Q: The target is the formamidopyrimidine-DNA glycosylase catalytic domain-containing protein from the FCB group: MELPEMTRIGGQLKEELLSKSFTELIFTDKVNKLAEWGFINLRQCDITGSKITNVRSNGHYVFIEMESGFSLVFGDLVGKILYHKKKEDISAKFTLAFVLSDNSVLTFHTSLYGYAIALTQEEIDEHKYIGHSGISPLDN

The starting nanobody, numbered sequentially, is: QVQLVESGGGLVQAGGSLRLSCAASGFTSSPKYLAWYRQAPGKEREWVAAIYSKSGELKYADSVKGRFTISRDNAKNTVYLQMNSLKPEDTAVYYCYVFNYGSYWGQGTQVTVSA

Predicted complex (target, then binder):
């Protein structure tokens, strides 16, 4: 996924997700391998029940920040992140889906690898790449 | 095995106070994140308050700021929620939540606030 596209996705998601909360996650079998590789921790880290307060991007990663202090972080994926106004609108395959409080759905799909991982701000600050814009090829 | 046991719920009149406790045991390492959630009848579970273990930072949902205080006693492995100025809208089952390489939930304690 190109860096301008991650910035565009971040802006679009902020418009759609703000003030909503995740109510259910739908996993496919592909999640197991990505979790084993450390790209996804969402079977272990429950992000449901907390209001989304902000969505931002550093050009490489999108951060969906929640009132609880967890952020859902997307990045380094070979695939797509799509928003659907309702579950019935999903027509493409996905690796993982996030149901929102208004029954809209966010889908995450990757054909190879990619982060869909929940981190606290402390974990983001300590992460070698995700939290450090000066390390990314396109970060400032 | 990990266990979270809530206590301190009950019936209270609006404007009153309650203190909830959550005794945590069975963790092999210090919990990273400790929180309270609540679920009113027919509603989705919602986050209320949290402590980040490393920094000690405290966070609160807007609906409870200034009325609720989360705290921790590390010696007793216990998390507290002091609830003041209670409103009927605070009526819910309150759940203790711990994240430490996994999500752990208590069984809940009922809080009922009458008008």
């Amino acid at each position: 996924m190109e860096l301008p596209e991650m910035t565009r996705i971040g802006g679009q998601l902020k418009e759609e997700l703000l003030s909503k909360s995740f109510t259910e996650l739908i996993f496919t079998d592909k999640v197991n391998k990505l979790a084993e590789w450390g790209f996804i921790n969402l079977r272990q880290c429950d992000i449901t029940g907390s209001k989304i307060t902000n969505v931002r991007s550093n050009g490489h990663y999108v951060f969906i920040e929640m009132e609880s202090g967890f952020s859902l972080v997307f990045g380094d994926l070979v695939g797509k992140i799509l928003y659907h106004k309702k579950k019935e609108d999903i027509s493409a395959k996905f690796t993982l889906a996030f149901v929102l409080s208004d029954n809209s759905v966010l889908t995450f799909h990757t054909s190879l690898y990619g982060y869909a991982i929940a981190l606290t701000q402390e974990e983001i600050d300590e992460h070698k790449y995700i939290g450090h814009s000066g390390i990314s090829p396109l970060d400032n | 095995q990990v266990q979270l046991v809530e206590s301190g719920g009950g019936l209270v009149q609006a404007g009153g106070s309650l203190r909830l406790s959550c005794a945590a045991s069975g963790f092999t390492s210090s919990p990273k994140y400790l929180a309270w959630y609540r679920q009113a009848p027919g509603k989705e579970r919602e986050w209320v308050a949290a402590i980040y273990s490393k920094s000690g930072e405290l966070k609160y949902a807007d609906s409870v700021k200034g009325r609720f205080t989360i705290s921790r006693d590390n010696a007793k492995n216990t998390v507290y929620l002091q609830m003041n100025s209670l409103k009927p809208e605070d009526t819910a089952v309150y759940y203790c939540y711990v994240f430490n390489y996994g999500s752990y939930w208590g069984q809940g304690t009922q809080v009922t606030v009458s008008a």

A: All structures and binding outcomes here come from computation, not measurement.

Q: If Tyr52 to Phe and Tyr97 to Arg go into the binder, is the predicted complex more or less stable?

A: Much less stable, with no reliable pose. In the starting reference, Tyr52 hydrogen-bonds to the backbone of target Gly69, while Tyr97 only grazes target Asp46. One swap removes a hydroxyl and the other adds charge, but their effects can't be separated.

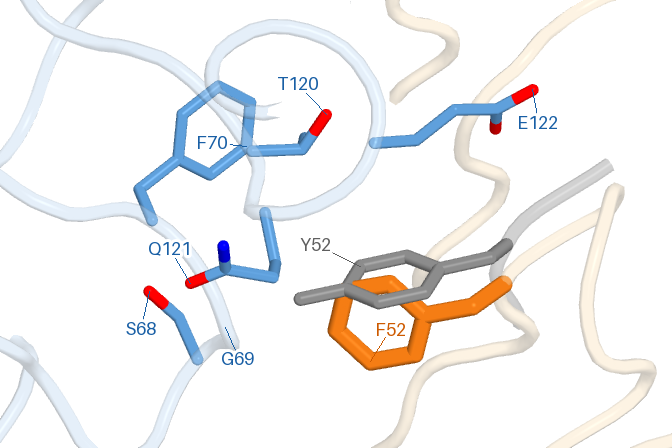
Tyr52 to Phe near target Gly69 and Glu122, with the old side chain gray, the new one orange and target residues blue. Here and below, any dashes link polar atoms that lie close in one sampled model; a bond that most other predictions lack is treated as absent in the text.

Q: Do Ser55 to Asn and Ser103 to Ile make the predicted association less stable?

A: Yes, far less, and no dependable pose emerges. Ser55 in CDR2 hydrogen-bonds to target Glu122, and Ser103 in CDR3 to the backbone of target Gln44 and Asp46. Either larger replacement might disturb these bonds.

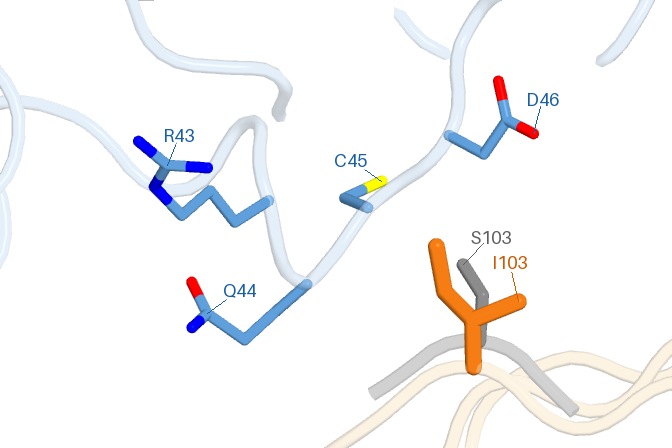
Ser103 to Ile near target Gln44, Cys45 and Asp46.

Q: With Tyr33 to Thr, is predicted binding tightened or loosened?

A: Greatly loosened, by the look of it, leaving the pose uncertain. Tyr33 in CDR1 rests against target Phe70 and hydrogen-bonds to the backbone of target Ser68. Short, branched threonine probably can't fill that space.

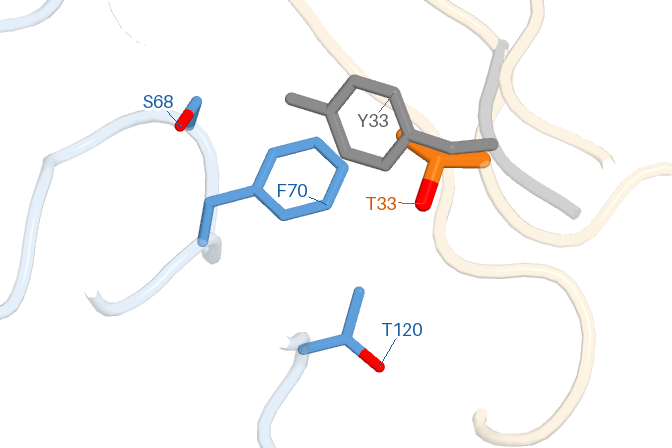
Tyr33 to Thr near target Ser68 and Phe70.

Q: Is predicted binding worse or better with Gly102 to Thr?

A: Better, so this variant becomes the reference. Both residues only brush target Gln44, but the binder's Trp105 gains a hydrogen bond to target Asp46. Threonine may help by restraining CDR3, as it is less flexible than glycine.

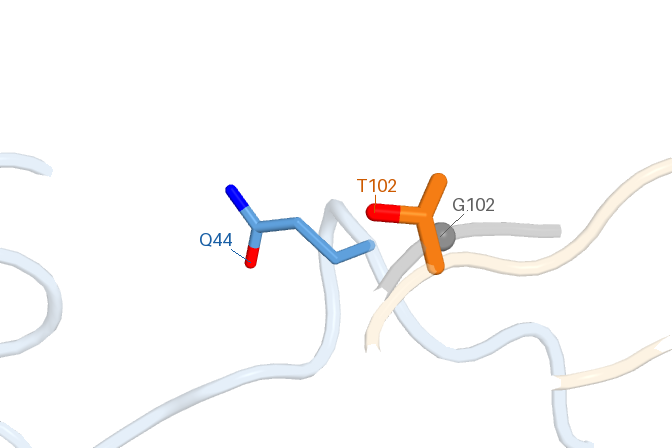
Gly102 to Thr beside target Gln44.

Q: With Ser55 to Gly, would the modelled complex be more or less stable?

A: More stable, and the swap is kept. The contacts don't explain why: position 55 loses its hydrogen bonds to target Glu122, and the binder's Tyr52 and Trp105 lose theirs to target Gly69 and Asp46.

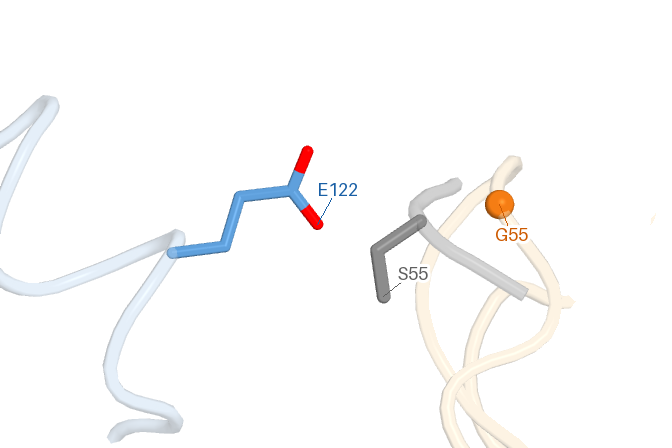
Ser55 to Gly beside target Glu122.

Q: Does Tyr33 to Ile destabilize the predicted association?

A: Yes, severely. Isoleucine packs against target Phe70 and Thr120 but gives up the bond to target Ser68, and the binder's Asp62 loses its bond to target Glu67. Like threonine, isoleucine branches next to the backbone, a shape that may fit poorly here.

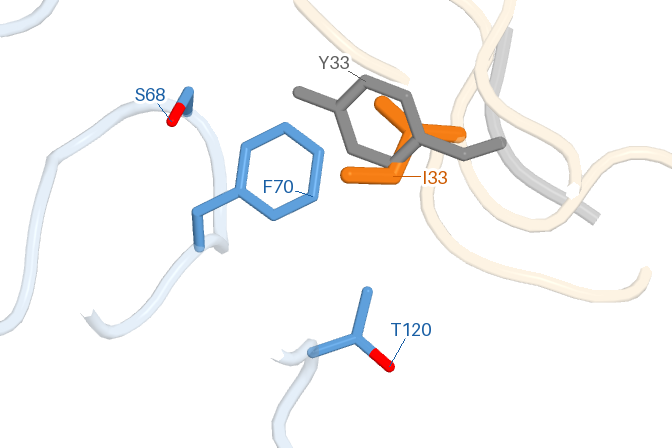
Tyr33 to Ile near target Ser68, Phe70 and Thr120.

Q: Do Lys32 to Arg and Phe99 to Ile tighten or loosen predicted binding?

A: They appear to loosen it. Arg32 forms a salt bridge with target Glu123, where the reference's lysine has no steady contact. Position 99 shifts from target Cys45 to Phe70, and the binder's Ser103 and Trp105 lose contacts with target Asp46. Those losses may outweigh the bridge, though neither swap is isolated.

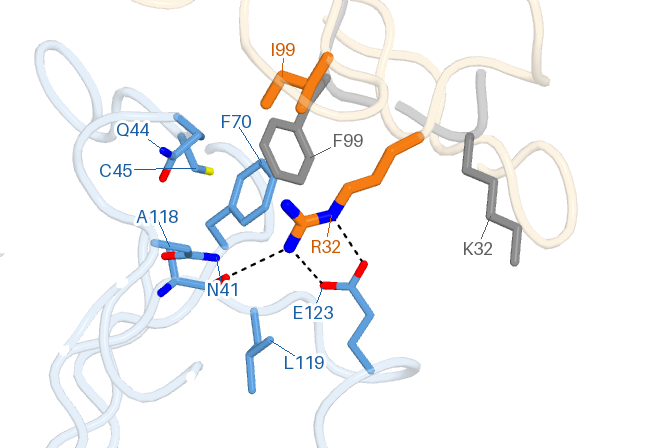
Phe99 to Ile and Lys32 to Arg near target Cys45, Phe70 and Glu123.

Q: Is binding expected to be worse or better with Tyr97 to Ile?

A: Far worse, with no convincing pose. Tyr97 only skims target Cys45 and Asp46, so direct contacts explain little. Its ring may support CDR3, which would also fit the earlier loss involving Arg97.

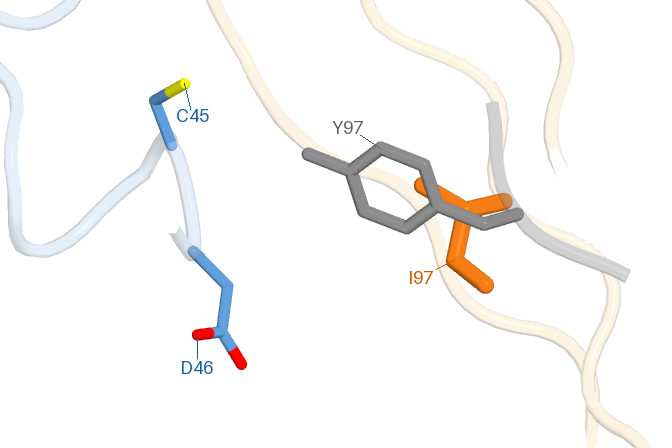
Tyr97 to Ile near target Cys45 and Asp46.

Q: If Tyr33 to Met goes in, is the computed complex more or less stable?

A: About equally stable, so the reference stays. Methionine keeps the packing on target Phe70 without the bond to target Ser68, whose backbone now bonds to the binder's Tyr52. Tyrosine's own bond thus seems dispensable, while a long side chain without an early branch seems to matter.

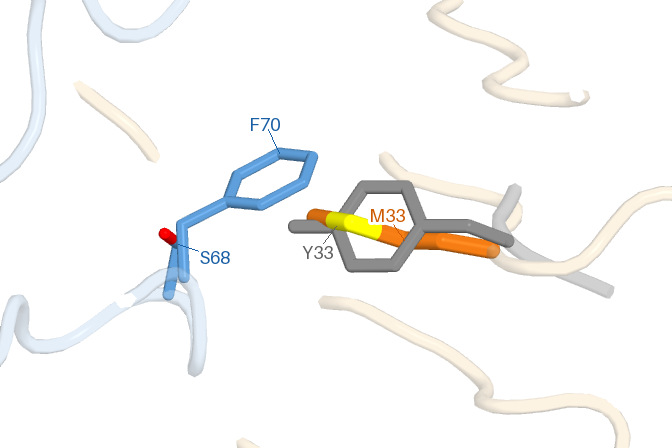
Tyr33 to Met near target Ser68 and Phe70.

Q: Do Tyr52 to Phe and Phe99 to Tyr make the predicted association less stable?

A: No, it becomes more stable, and both carry forward. Phe52 keeps target Gly69 and adds Thr120. Tyr99 keeps target Cys45, adds Phe70 and hydrogen-bonds to Glu123, a carboxylate well suited to its hydroxyl. Neither swap alone can be credited, but Phe52 is tolerated here, casting suspicion on Arg97 in the first variant.

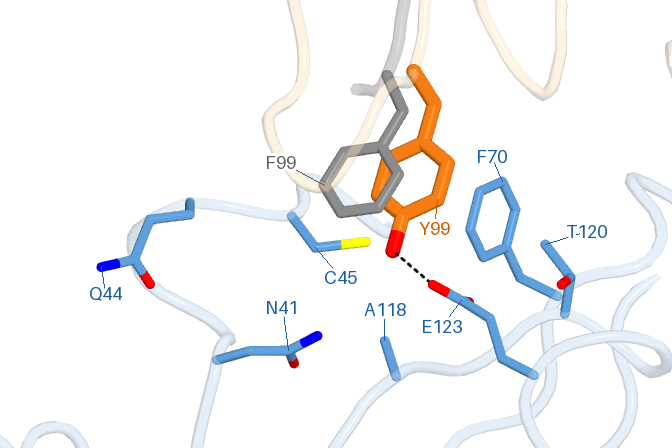
Phe99 to Tyr near target Cys45, Phe70 and Glu123.

Q: With Leu34 to Met and Gly55 to Ser, is modelled binding tightened or loosened?

A: Tightened, it seems, making this the reference. Ser55 restores the hydrogen bonds to target Glu122, and the binder's Phe52 and Tyr97 gain packing on target Glu122 and Phe70, respectively. Neither residue at 34 steadily contacts the target. Since removing this serine helped earlier, its value may depend on its neighbours, or methionine may be helping indirectly.

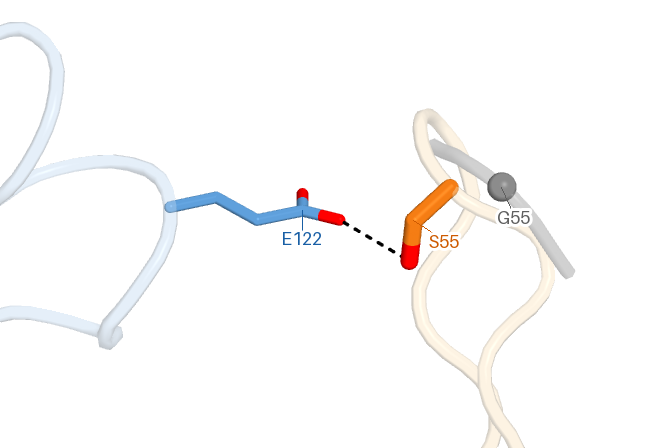
Gly55 to Ser beside target Glu122.

Q: Is predicted binding worse or better with Lys59 to Tyr?

A: Worse. Both side chains lie against target Ser68 and Gly69, but the binder's Tyr97 loses its packing on target Phe70. The stiffer ring may nudge the binder without reaching any new partner.

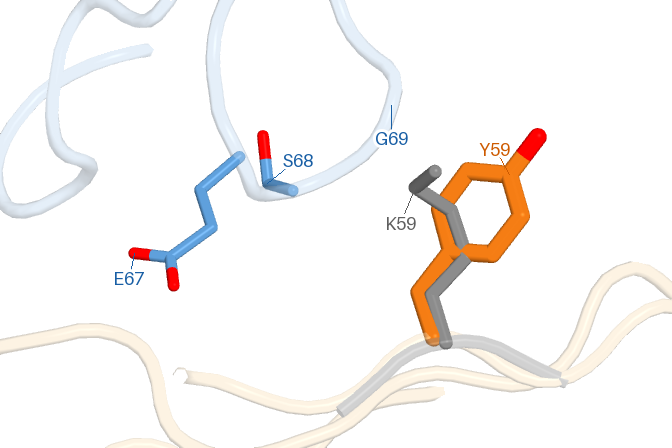
Lys59 to Tyr near target Glu67, Ser68 and Gly69.

Q: Would Ala50 to Met make the predicted complex more or less stable?

A: Much less stable. Either residue makes only glancing contact with target Ser68, yet the binder's Phe52 and Ser55 lose contacts with target Glu122, and its Lys32 with target Glu123. The added bulk plausibly shifts the loops away from that helix.

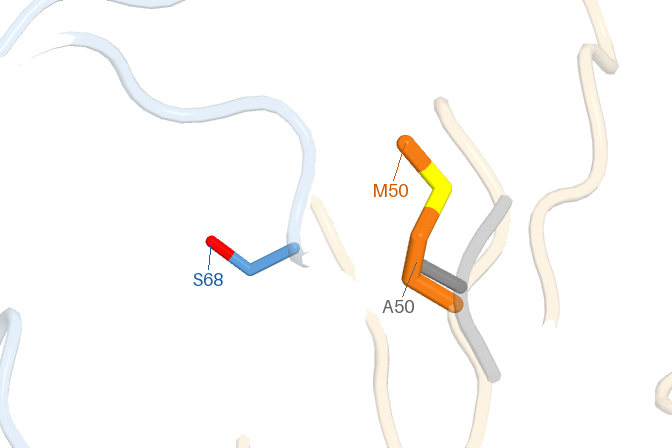
Ala50 to Met beside target Ser68.

Q: Does Tyr99 to Glu weaken the modelled association?

A: Yes, drastically, and no trustworthy pose remains. Tyr99 packs against target Cys45, Phe70, Thr120 and Glu123. Glutamate removes the ring and would probably bring a negative charge close to that of target Glu123.

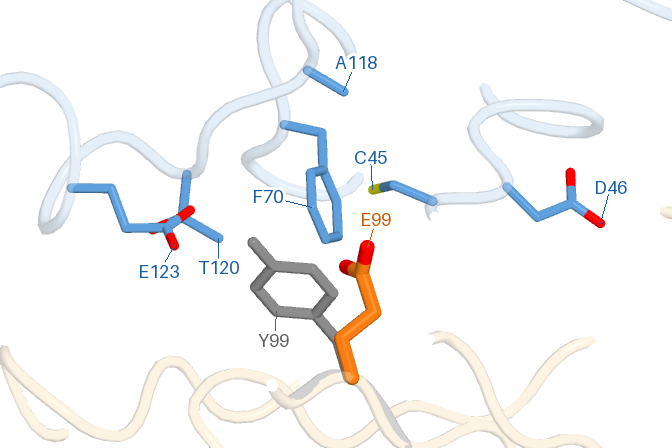
Tyr99 to Glu, laid onto the earlier design's pose, near target Cys45, Phe70 and Glu123.

Q: With Tyr99 to Ile, is predicted binding tightened or loosened?

A: Sharply loosened, by the look of it. Isoleucine retains only target Phe70, despite new salt bridges from the binder's Lys32 and Asp62 to target Glu123 and Lys51. A hydrophobic side chain alone seems insufficient, consistent with the earlier pair containing Ile99.

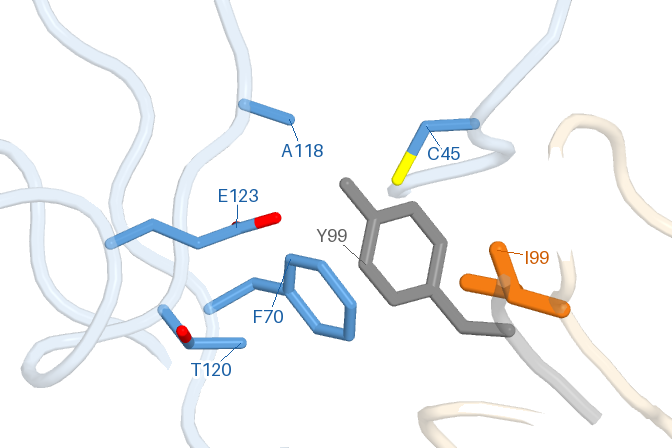
Tyr99 to Ile near target Cys45, Phe70, Thr120 and Glu123.

Q: Is computed binding worse or better with Phe52 to Ile?

A: Neither; it is about unchanged, and the reference stands. Phenylalanine packs on target Gly69, Thr120 and Glu122, whereas isoleucine only grazes Gly69 and Glu122. New contacts, such as the binder's Tyr97 against target Asp46, may compensate.

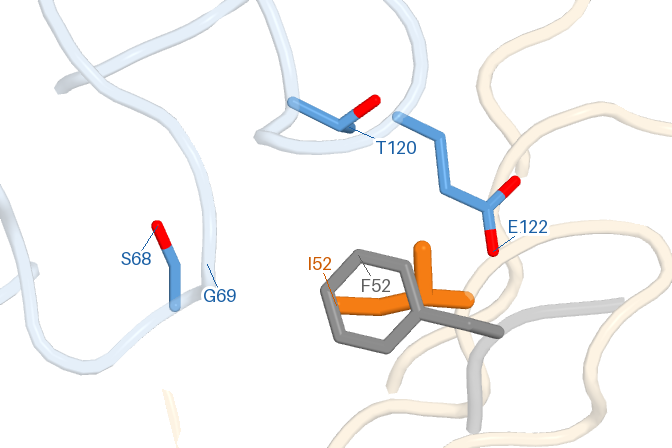
Phe52 to Ile near target Gly69, Thr120 and Glu122.

Q: Which design comes out best?

A: The one carrying Leu34 to Met, Tyr52 to Phe, Phe99 to Tyr and Gly102 to Thr, with Ser55 restored. It is predicted to bind far better than the start, in a confidently modelled pose: QVQLVESGGGLVQAGGSLRLSCAASGFTSSPKYMAWYRQAPGKEREWVAAIFSKSGELKYADSVKGRFTISRDNAKNTVYLQMNSLKPEDTAVYYCYVYNYTSYWGQGTQVTVSA

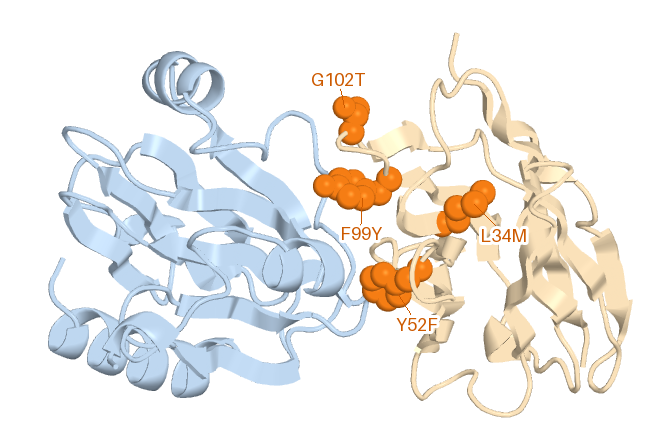
The final complex, with the target pale blue, the binder pale orange and side chains that differ from the start as orange spheres.

Q: What does this target want from a binder?

A: The predictions favor covering target Phe70 with large side chains: tyrosine at binder positions 97 and 99, and tyrosine or methionine at 33. Tyr99 also offers a hydroxyl to target Glu123. In CDR3, threonine is preferred to glycine at 102, beside Ser103 and Trp105, which hydrogen-bond around target Gln44 and Asp46.

In CDR2, the favored choices are small alanine at 50, lysine at 59 and either phenylalanine or isoleucine at 52, while serine versus glycine at 55 remains unsettled. The binder's Arg45 and Lys54 form salt bridges with target Asp46 and Glu126, and its Trp47 hydrogen-bonds to target Gly49 through the backbone, though none of these three is varied.

The predictions argue against threonine or isoleucine at binder position 33, isoleucine at 97 or 99, glutamate at 99, methionine at 50 and tyrosine at 59. Extra salt bridges don't appear to make up for losing the ring at 99.